Scientist: The target is the crossover junction endodeoxyribonuclease RuvC: MRVIGLDLSLTATGFALIEDDTITVRTITSKPSGDSFADRHSRLHNLVANILCNHLPTGPIDLVVIEQPAFSRTTGHHHDRSGLWWMVVDAIWGWREEITPMAEVSPTTLKKYATGKGNAAKDAVLLAVARRYPHVDIRDNNMADALVLAAMGARHLEHPIDDVPQLNQTAMAAVRWPS

The starting binder is: SDEERARRIYRRLERLSEESFSEFLSLLKEKAEEFLKEHGDFSSEQRSLFKIYINAINNLNGVRYFLYEVKRYFPRLYRKVLEAAEKILDRVER

Predicted complex (target, then binder):
């Protein structure tokens, strides 16, 4: 079983990989290289290249679970975040001979799975995840979010890595899982 | 068709020894740099994108990404790139 959780962000993407019983978490960083249209476009391509080429496994992937883009109140280029999201989704579907199954998860649904509350603060999610997976070296919110996404995917594939309360598990019904 | 070519290329790459695969990566990157030099007509943005794709040629996923993006953003070059990949495979499989 190989399941990936992705919490896409321009600056700090969360990545989690479950390979059978092995869990890997990473934060994938990117810095702005300029503010022109061309500079921002190139940055998106560099980030897609880094995620796909340096972090995705080369073998078959059973499921990729990706968080829906969150609204940002402080960025001047909101379409860049949504653009990155679709570029990654499109590339994952288009670059391999077999189509990789994908599911998208809202921030609210992620929080409900992690904590039982869809409106939990990021620190509450991080704390809950760190307590639940004490053997995983979770250093930031991005890793925590990505691991929740991967854990939800593993549960969908009937190989859960956790024992979350039944209330938390109700979050699974909000996801449109691939056939 | 070009899709059938690409599929055959991926299957051949998966069968290579580590040494032959490493040689393939070096030769493909070198050939891709040659394509870039031959295209003085590329815009500044086209050069920047093609360099990103070249720099990704470091593992199997990098080759997948390179071919995927060349097909989309440099479609007139795609067939030449596939042909180059096949010639390099012919060489490294010996």
């Amino acid at each position: 079983m190989r399941v990936i959780g992705l919490d896409l962000s321009l600056t700090a993407t969360g990545f989690a990989l479950i390979e059978d019983d092995t869990i890997t978490v990473r934060t994938i960083t990117s810095k702005p290289s300029g503010d022109s249209f061309a500079d921002r476009h190139s940055r998106l391509h560099n980030l897609v290249a880094n995620i796909l080429c340096n972090h995705l496994p080369t073998g078959p992937i059973d499921l990729v679970v990706i968080e829906q883009p969150a609204f940002s109140r402080t960025t001047g280029h909101h379409h860049d975040r949504s653009g990155l999201w679709w570029m990654v989704v499109d590339a994952i579907w288009g670059w391999r001979e077999e189509i990789t199954p994908m599911a998208e998860v809202s921030p609210t649904t992620l929080k409900k799975y992690a904590t039982g509350k869809g409106n939990a603060a990021k620190d509450a999610v991080l704390l809950a995840v760190a307590r639940r997976y004490p053997h995983v070296d979770i250093r930031d919110n991005n890793m925590a979010d990505a691991l929740v996404l991967a854990a939800m995917g593993a549960r969908h594939l009937e190989h859960p890595i956790d024992d979350v309360p039944q209330l938390n598990q109700t979050a699974m019904a909000a996801v449109r899982w691939p056939s | 068709s070009d899709e059938e070519r690409a599929r055959r290329i991926y299957r051949r790459l998966e069968r290579l020894s580590e040494e032959s695969f490493s040689e393939f990566l070096s030769l493909l990157k070198e050939k891709a740099e040659e394509f870039l030099k031959e295209h003085g007509d590329f815009s500044s943005e086209q050069r920047s994108l093609f360099k990103i794709y070249i720099n990704a040629i470091n593992n199997l996923n990098g080759v997948r990404y390179f071919l995927y993006e060349v097909k989309r953003y440099f479609p007139r070059l795609y067939r030449k790139v596939l042909e180059a990949a096949e010639k390099i495979l012919d060489r490294v499989e010996r």

Colleague: All the structures and effects on binding here are computed, reflecting a model's judgment of the interface rather than any measurement.

Scientist: The first design changes binder tyrosine 53 to glutamate and asparagine 61 to valine. Tyr53 hydrogen-bonds to target His45, and Asn61 to target Arg96 and the backbone of Leu52, Leu56 and Pro57. What happens?

Colleague: Predicted affinity is far lower, so the starting binder remains the current lead. The model cannot place this design reliably. Valine's side chain forms no hydrogen bonds, but either mutation could be responsible.

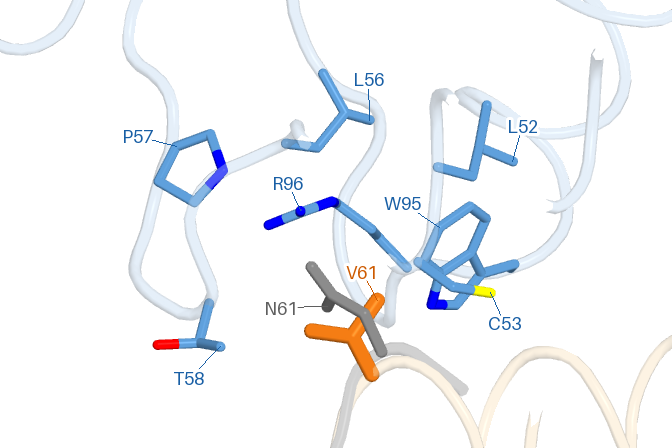
Binder asparagine 61 (gray, old) to valine (orange, new), with target residues in blue, including Leu52, Leu56 and Pro57. These views use one predicted model apiece and draw its polar contacts as dashes; a bond that most other predictions lack is treated as absent in the text.

Scientist: What about binder tyrosine 65 to isoleucine and tyrosine 68 to asparagine? Tyr65 lies against target Ala49, Cys53 and Trp95; Tyr68 covers target Ala91, Gly94 and Trp95 and hydrogen-bonds to Asp90.

Colleague: The modelled interaction gets weaker. Ile65 meets target Val48 and Leu52 instead, while Asn68 only grazes Gly94 and Trp95. The smaller side chains probably cover the patch around Trp95 less well.

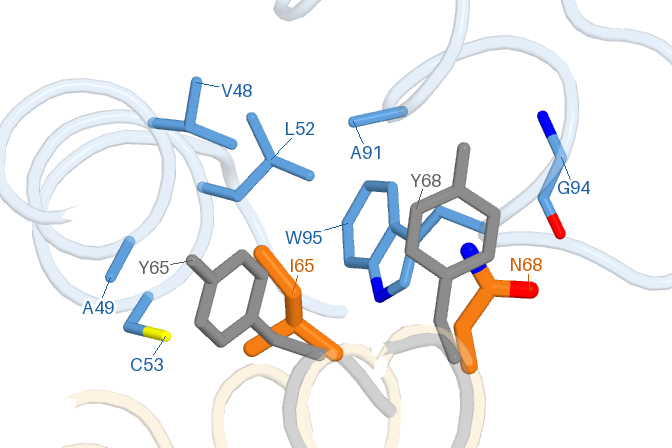
Binder tyrosine 65 to isoleucine and tyrosine 68 to asparagine, near target Ala49, Ala91 and Trp95.

Scientist: And binder tyrosine 53 to glutamine with asparagine 61 to phenylalanine, again replacing the partners of target His45 and the backbone around Leu56?

Colleague: That design is much less likely to bind, by the model, and has no dependable placement. A bulky ring may fit poorly where Asn61 bonds to backbone, though its effect isn't isolated.

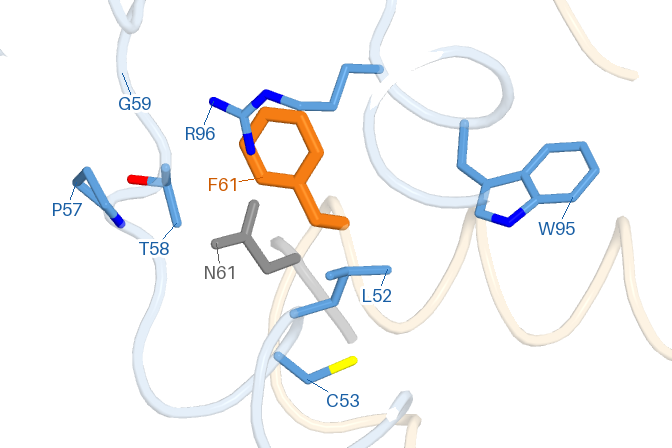
Binder asparagine 61 to phenylalanine, near target Leu52, Cys53 and Trp95.

Scientist: Next come binder glutamate 45 to phenylalanine and tyrosine 53 to phenylalanine. The old residues hydrogen-bond to target His41 and His45, respectively.

Colleague: Predicted affinity is much higher, and this becomes the current lead. Phe45 rests against target His41, Phe53 just brushes His45, and binder Leu60 gains contact with target Thr58. Covering His41 with a ring may be worth more than an exposed hydrogen bond, but the credit belongs to the pair.

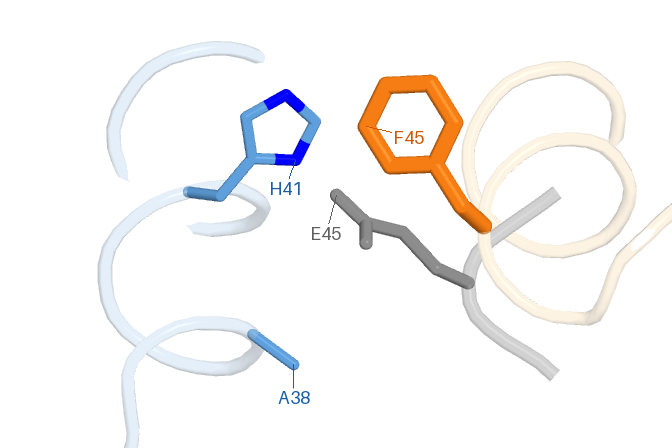
Binder glutamate 45 to phenylalanine, beside target Ala38 and His41.

Scientist: How about binder glutamate 3 to arginine and serine 48 to arginine? Glu3 has no consistent target contact, while Ser48 hydrogen-bonds to target Ser42.

Colleague: Together they are predicted to be helpful, and both join the current lead. Arg3 has no regular partner either, and Arg48 only skims target Ala38 and Ser42, so the contacts don't explain the gain. Added positive charge might suit the target's acidic residues.

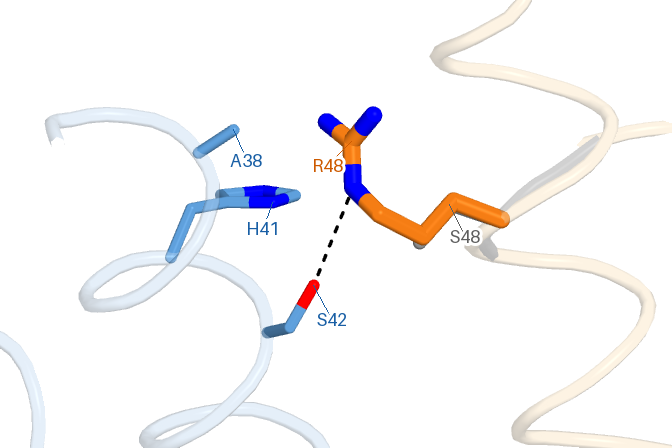
Binder serine 48 to arginine, beside target Ala38, His41 and Ser42.

Scientist: Now binder tyrosine 68 to proline and tyrosine 73 to glutamine. Tyr68 sits on target Ala91, Gly94 and Trp95, and Tyr73 on target His45.

Colleague: Predicted affinity is lower. Pro68 keeps only target Gly94, and Gln73 hardly reaches His45. Lost packing is a plausible cause, and proline may also strain the binder's helix.

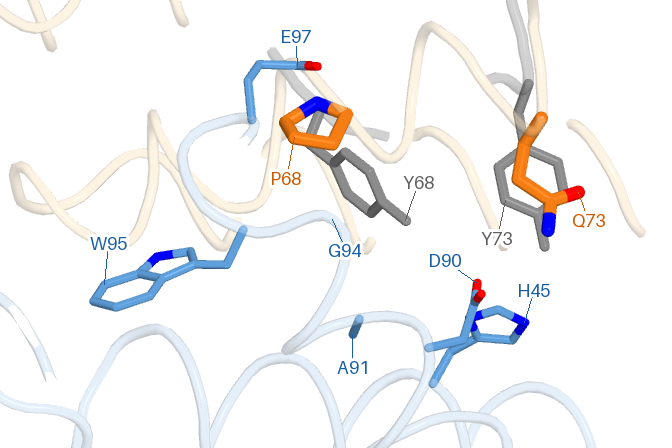
Binder tyrosine 68 to proline and tyrosine 73 to glutamine, near target His45, Gly94 and Trp95.

Scientist: What of binder arginine 48 to isoleucine and leucine 60 to glycine? Arg48 lightly touches target Ala38 and Ser42, as Leu60 does target Thr58.

Colleague: The modelled interaction gets much weaker. Ile48 grazes target Ser42, Gly60 has no lasting contact, and binder Arg64 loses its hydrogen bond to target Thr58. These changes hardly explain so large a drop; glycine may loosen the helix that carries binder Asn61.

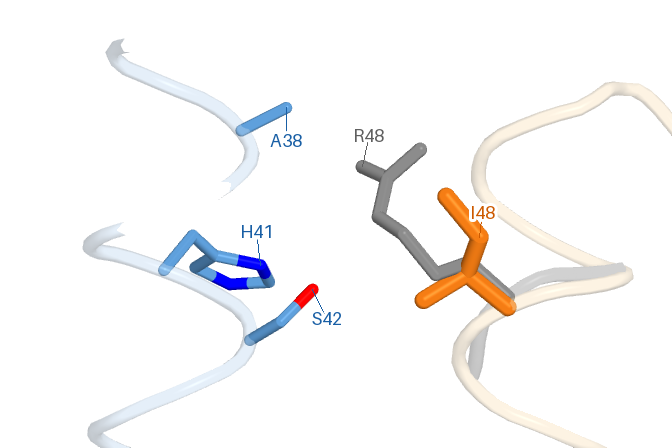
Binder arginine 48 to isoleucine, beside target Ala38, His41 and Ser42.

Scientist: Take binder phenylalanine 45 to glutamine and asparagine 59 to tyrosine. Phe45 leans on target His41, and Asn59 hydrogen-bonds to the backbone of target Cys53.

Colleague: The pair is predicted to be very harmful. Gln45 hydrogen-bonds to target His41, and Tyr59 lies against target Asn54. Losing the ring contact, the backbone bond or both apparently outweighs a new salt bridge from binder Arg48 to target Asp39.

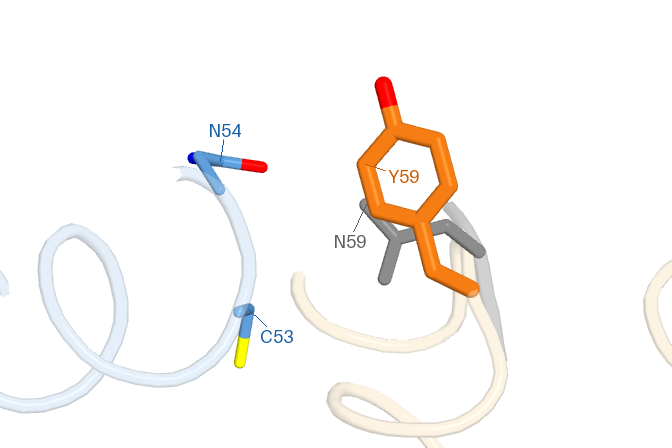
Binder asparagine 59 to tyrosine, beside target Cys53 and Asn54.

Scientist: And binder asparagine 61 to histidine with arginine 64 to glutamine? Asn61 bonds to the target backbone at Leu52 and Leu56. Arg64 does so at Thr58, touches target Trp95 and sits near the similarly charged target Arg96.

Colleague: Predicted affinity is far lower. Yet His61 keeps those backbone bonds and adds a bond to target Arg96, while Gln64 keeps Trp95 but loses Thr58. The contacts offer no clear explanation, though histidine's larger ring may fit less comfortably.

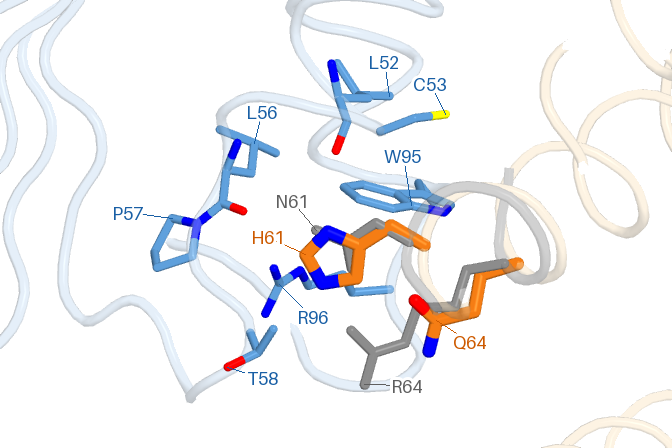
Binder asparagine 61 to histidine and arginine 64 to glutamine, near target Leu56, Thr58, Trp95 and Arg96.

Scientist: What follows from binder isoleucine 52 to histidine and asparagine 61 to isoleucine? Ile52 nestles against target Ser42, His45 and Asn46, and Asn61 has those backbone bonds.

Colleague: By the model, binding is far less likely, and no reliable arrangement emerges. Isoleucine cannot reproduce asparagine's side-chain bonds, and histidine may suit Ile52's niche poorly.

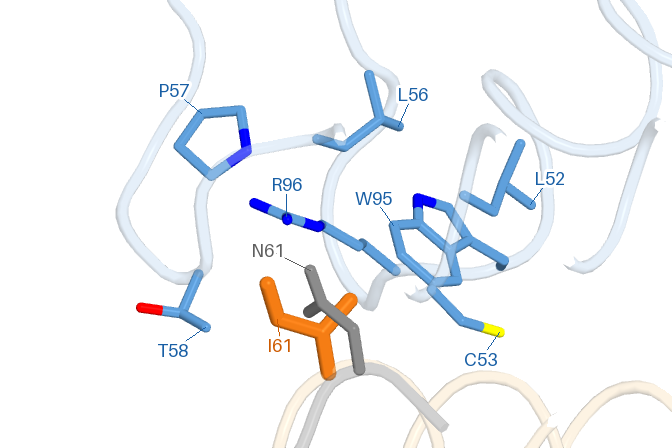
Binder asparagine 61 to isoleucine, overlaid on the earlier design's pose, near target Leu52, Leu56 and Trp95.

Scientist: Then binder isoleucine 52 to tryptophan and leucine 60 to alanine? That alters the same niche and the light contact with target Thr58.

Colleague: The modelled interaction gets far weaker. Trp52 touches target Ser42 and Asn46 but loses His45, and Ala60 makes no stable contact. Tryptophan may be too large, although shortening Leu60 could matter too.

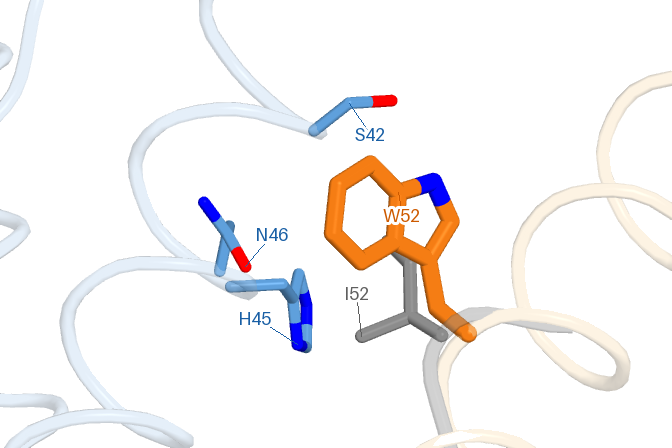
Binder isoleucine 52 to tryptophan, beside target Ser42, His45 and Asn46.

Scientist: Consider binder tyrosine 65 to isoleucine with arginine 72 to tyrosine. Tyr65 contacts target Ala49, Cys53 and Trp95, and Arg72 forms a salt bridge with target Asp90.

Colleague: These mutations are predicted to be very harmful. Ile65 touches target Leu52, Cys53 and Trp95 but misses Ala49, and Tyr72 finds no steady partner. Losing the charge pair probably compounds the loss of the ring at binder position 65.

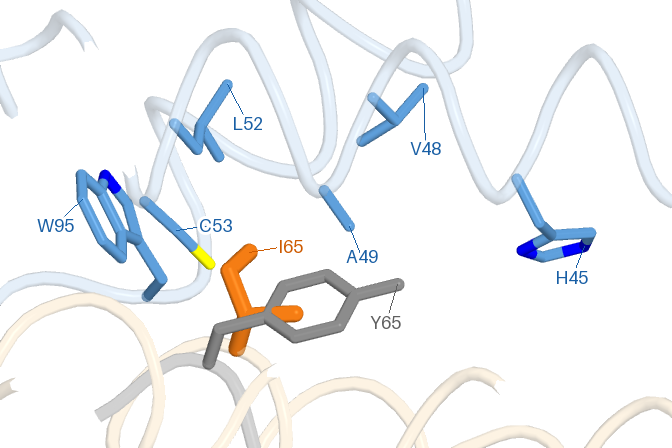
Binder tyrosine 65 to isoleucine, near target Ala49, Leu52, Cys53 and Trp95.

Scientist: What about binder arginine 64 to isoleucine and tyrosine 68 to glutamine? Arg64 bonds to target Thr58 close to Arg96, and Tyr68 covers target Ala91, Gly94 and Trp95.

Colleague: Predicted affinity is higher, making this the current lead. Ile64 presses against target Trp95 and Arg96, while Gln68 keeps Trp95 and hydrogen-bonds to the backbone of Ala91. Binder Arg3 also reaches target Glu97. Less charge repulsion and the new bonds may both contribute, and the Thr58 bond appears dispensable.

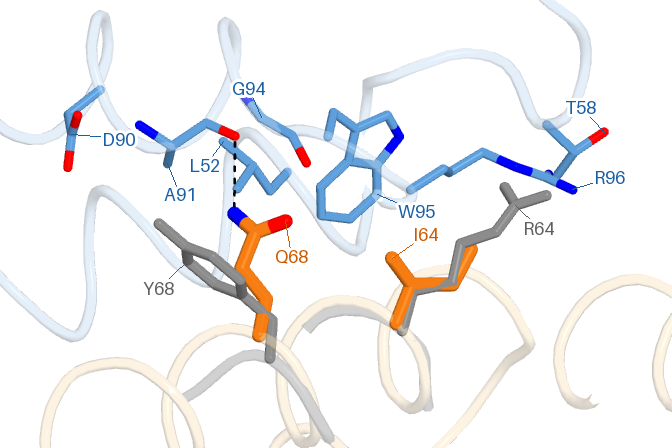
Binder arginine 64 to isoleucine and tyrosine 68 to glutamine, near target Ala91, Trp95 and Arg96.

Scientist: And binder isoleucine 52 to asparagine with asparagine 61 to valine? Ile52 still meets target Ser42, His45 and Asn46, and Asn61 the target backbone at Leu52 and Leu56.

Colleague: The model rates this design much less likely to bind and gives it no trustworthy position. Lost nonpolar packing, lost backbone bonds or both could account for that.

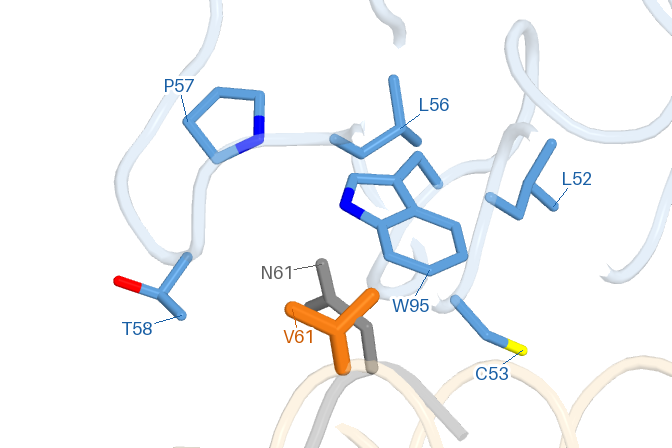
Binder asparagine 61 to valine, near target Leu52, Cys53, Leu56 and Trp95.

Scientist: How do binder arginine 7 to lysine and tyrosine 65 to phenylalanine fare? Arg7 touches target Glu97, and Tyr65 touches target Ala49, Leu52, Cys53 and Trp95.

Colleague: They are predicted to be harmless but bring no clear gain, so the current lead stands. Lys7 keeps target Glu97 and adds a salt bridge to Glu98. Phe65 keeps the tyrosine's contacts and adds target Val48, suggesting that the ring matters more than its hydroxyl.

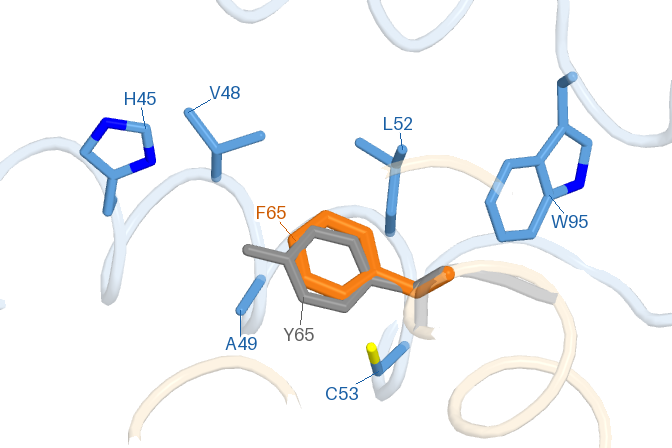
Binder tyrosine 65 to phenylalanine, near target Val48, Ala49 and Trp95.

Scientist: Which design is best overall?

Colleague: The one carrying Arg3, Phe45, Arg48, Phe53, Ile64 and Gln68, with predicted affinity far higher than at the start: SDRERARRIYRRLERLSEESFSEFLSLLKEKAEEFLKEHGDFSSFQRRLFKIFINAINNLNGVIYFLQEVKRYFPRLYRKVLEAAEKILDRVER

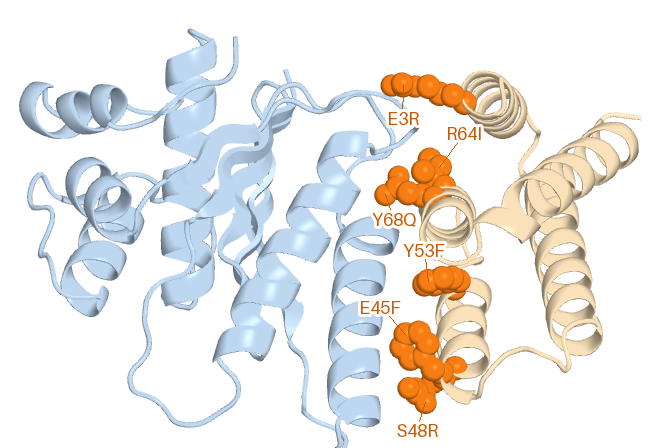
The final complex, with the target pale blue, the binder pale orange and side chains that differ from the start as orange spheres.

Scientist: So what does this target want from a binder?

Colleague: The mutations come in pairs, so preferences at single positions are inferences. The predictions favor small amides, binder Asn59 and Asn61, bonding to the target backbone at Cys53, Leu52 and Leu56. Around target Trp95, they favor an aromatic ring at binder position 65, with nonpolar Ile64 and a Gln68 long enough to reach target Ala91.

Along the target helix bearing His41 and His45, they favor binder rings at 45, 53 and 73 and a medium-sized nonpolar Ile52. Binder Arg72 pairs with target Asp90, and arginines at binder positions 3 and 48 appear useful together.

They argue against replacing binder Asn61, putting bulky or polar residues at 52, shrinking Leu60, removing the ring at 65 or placing proline in the helix at 68.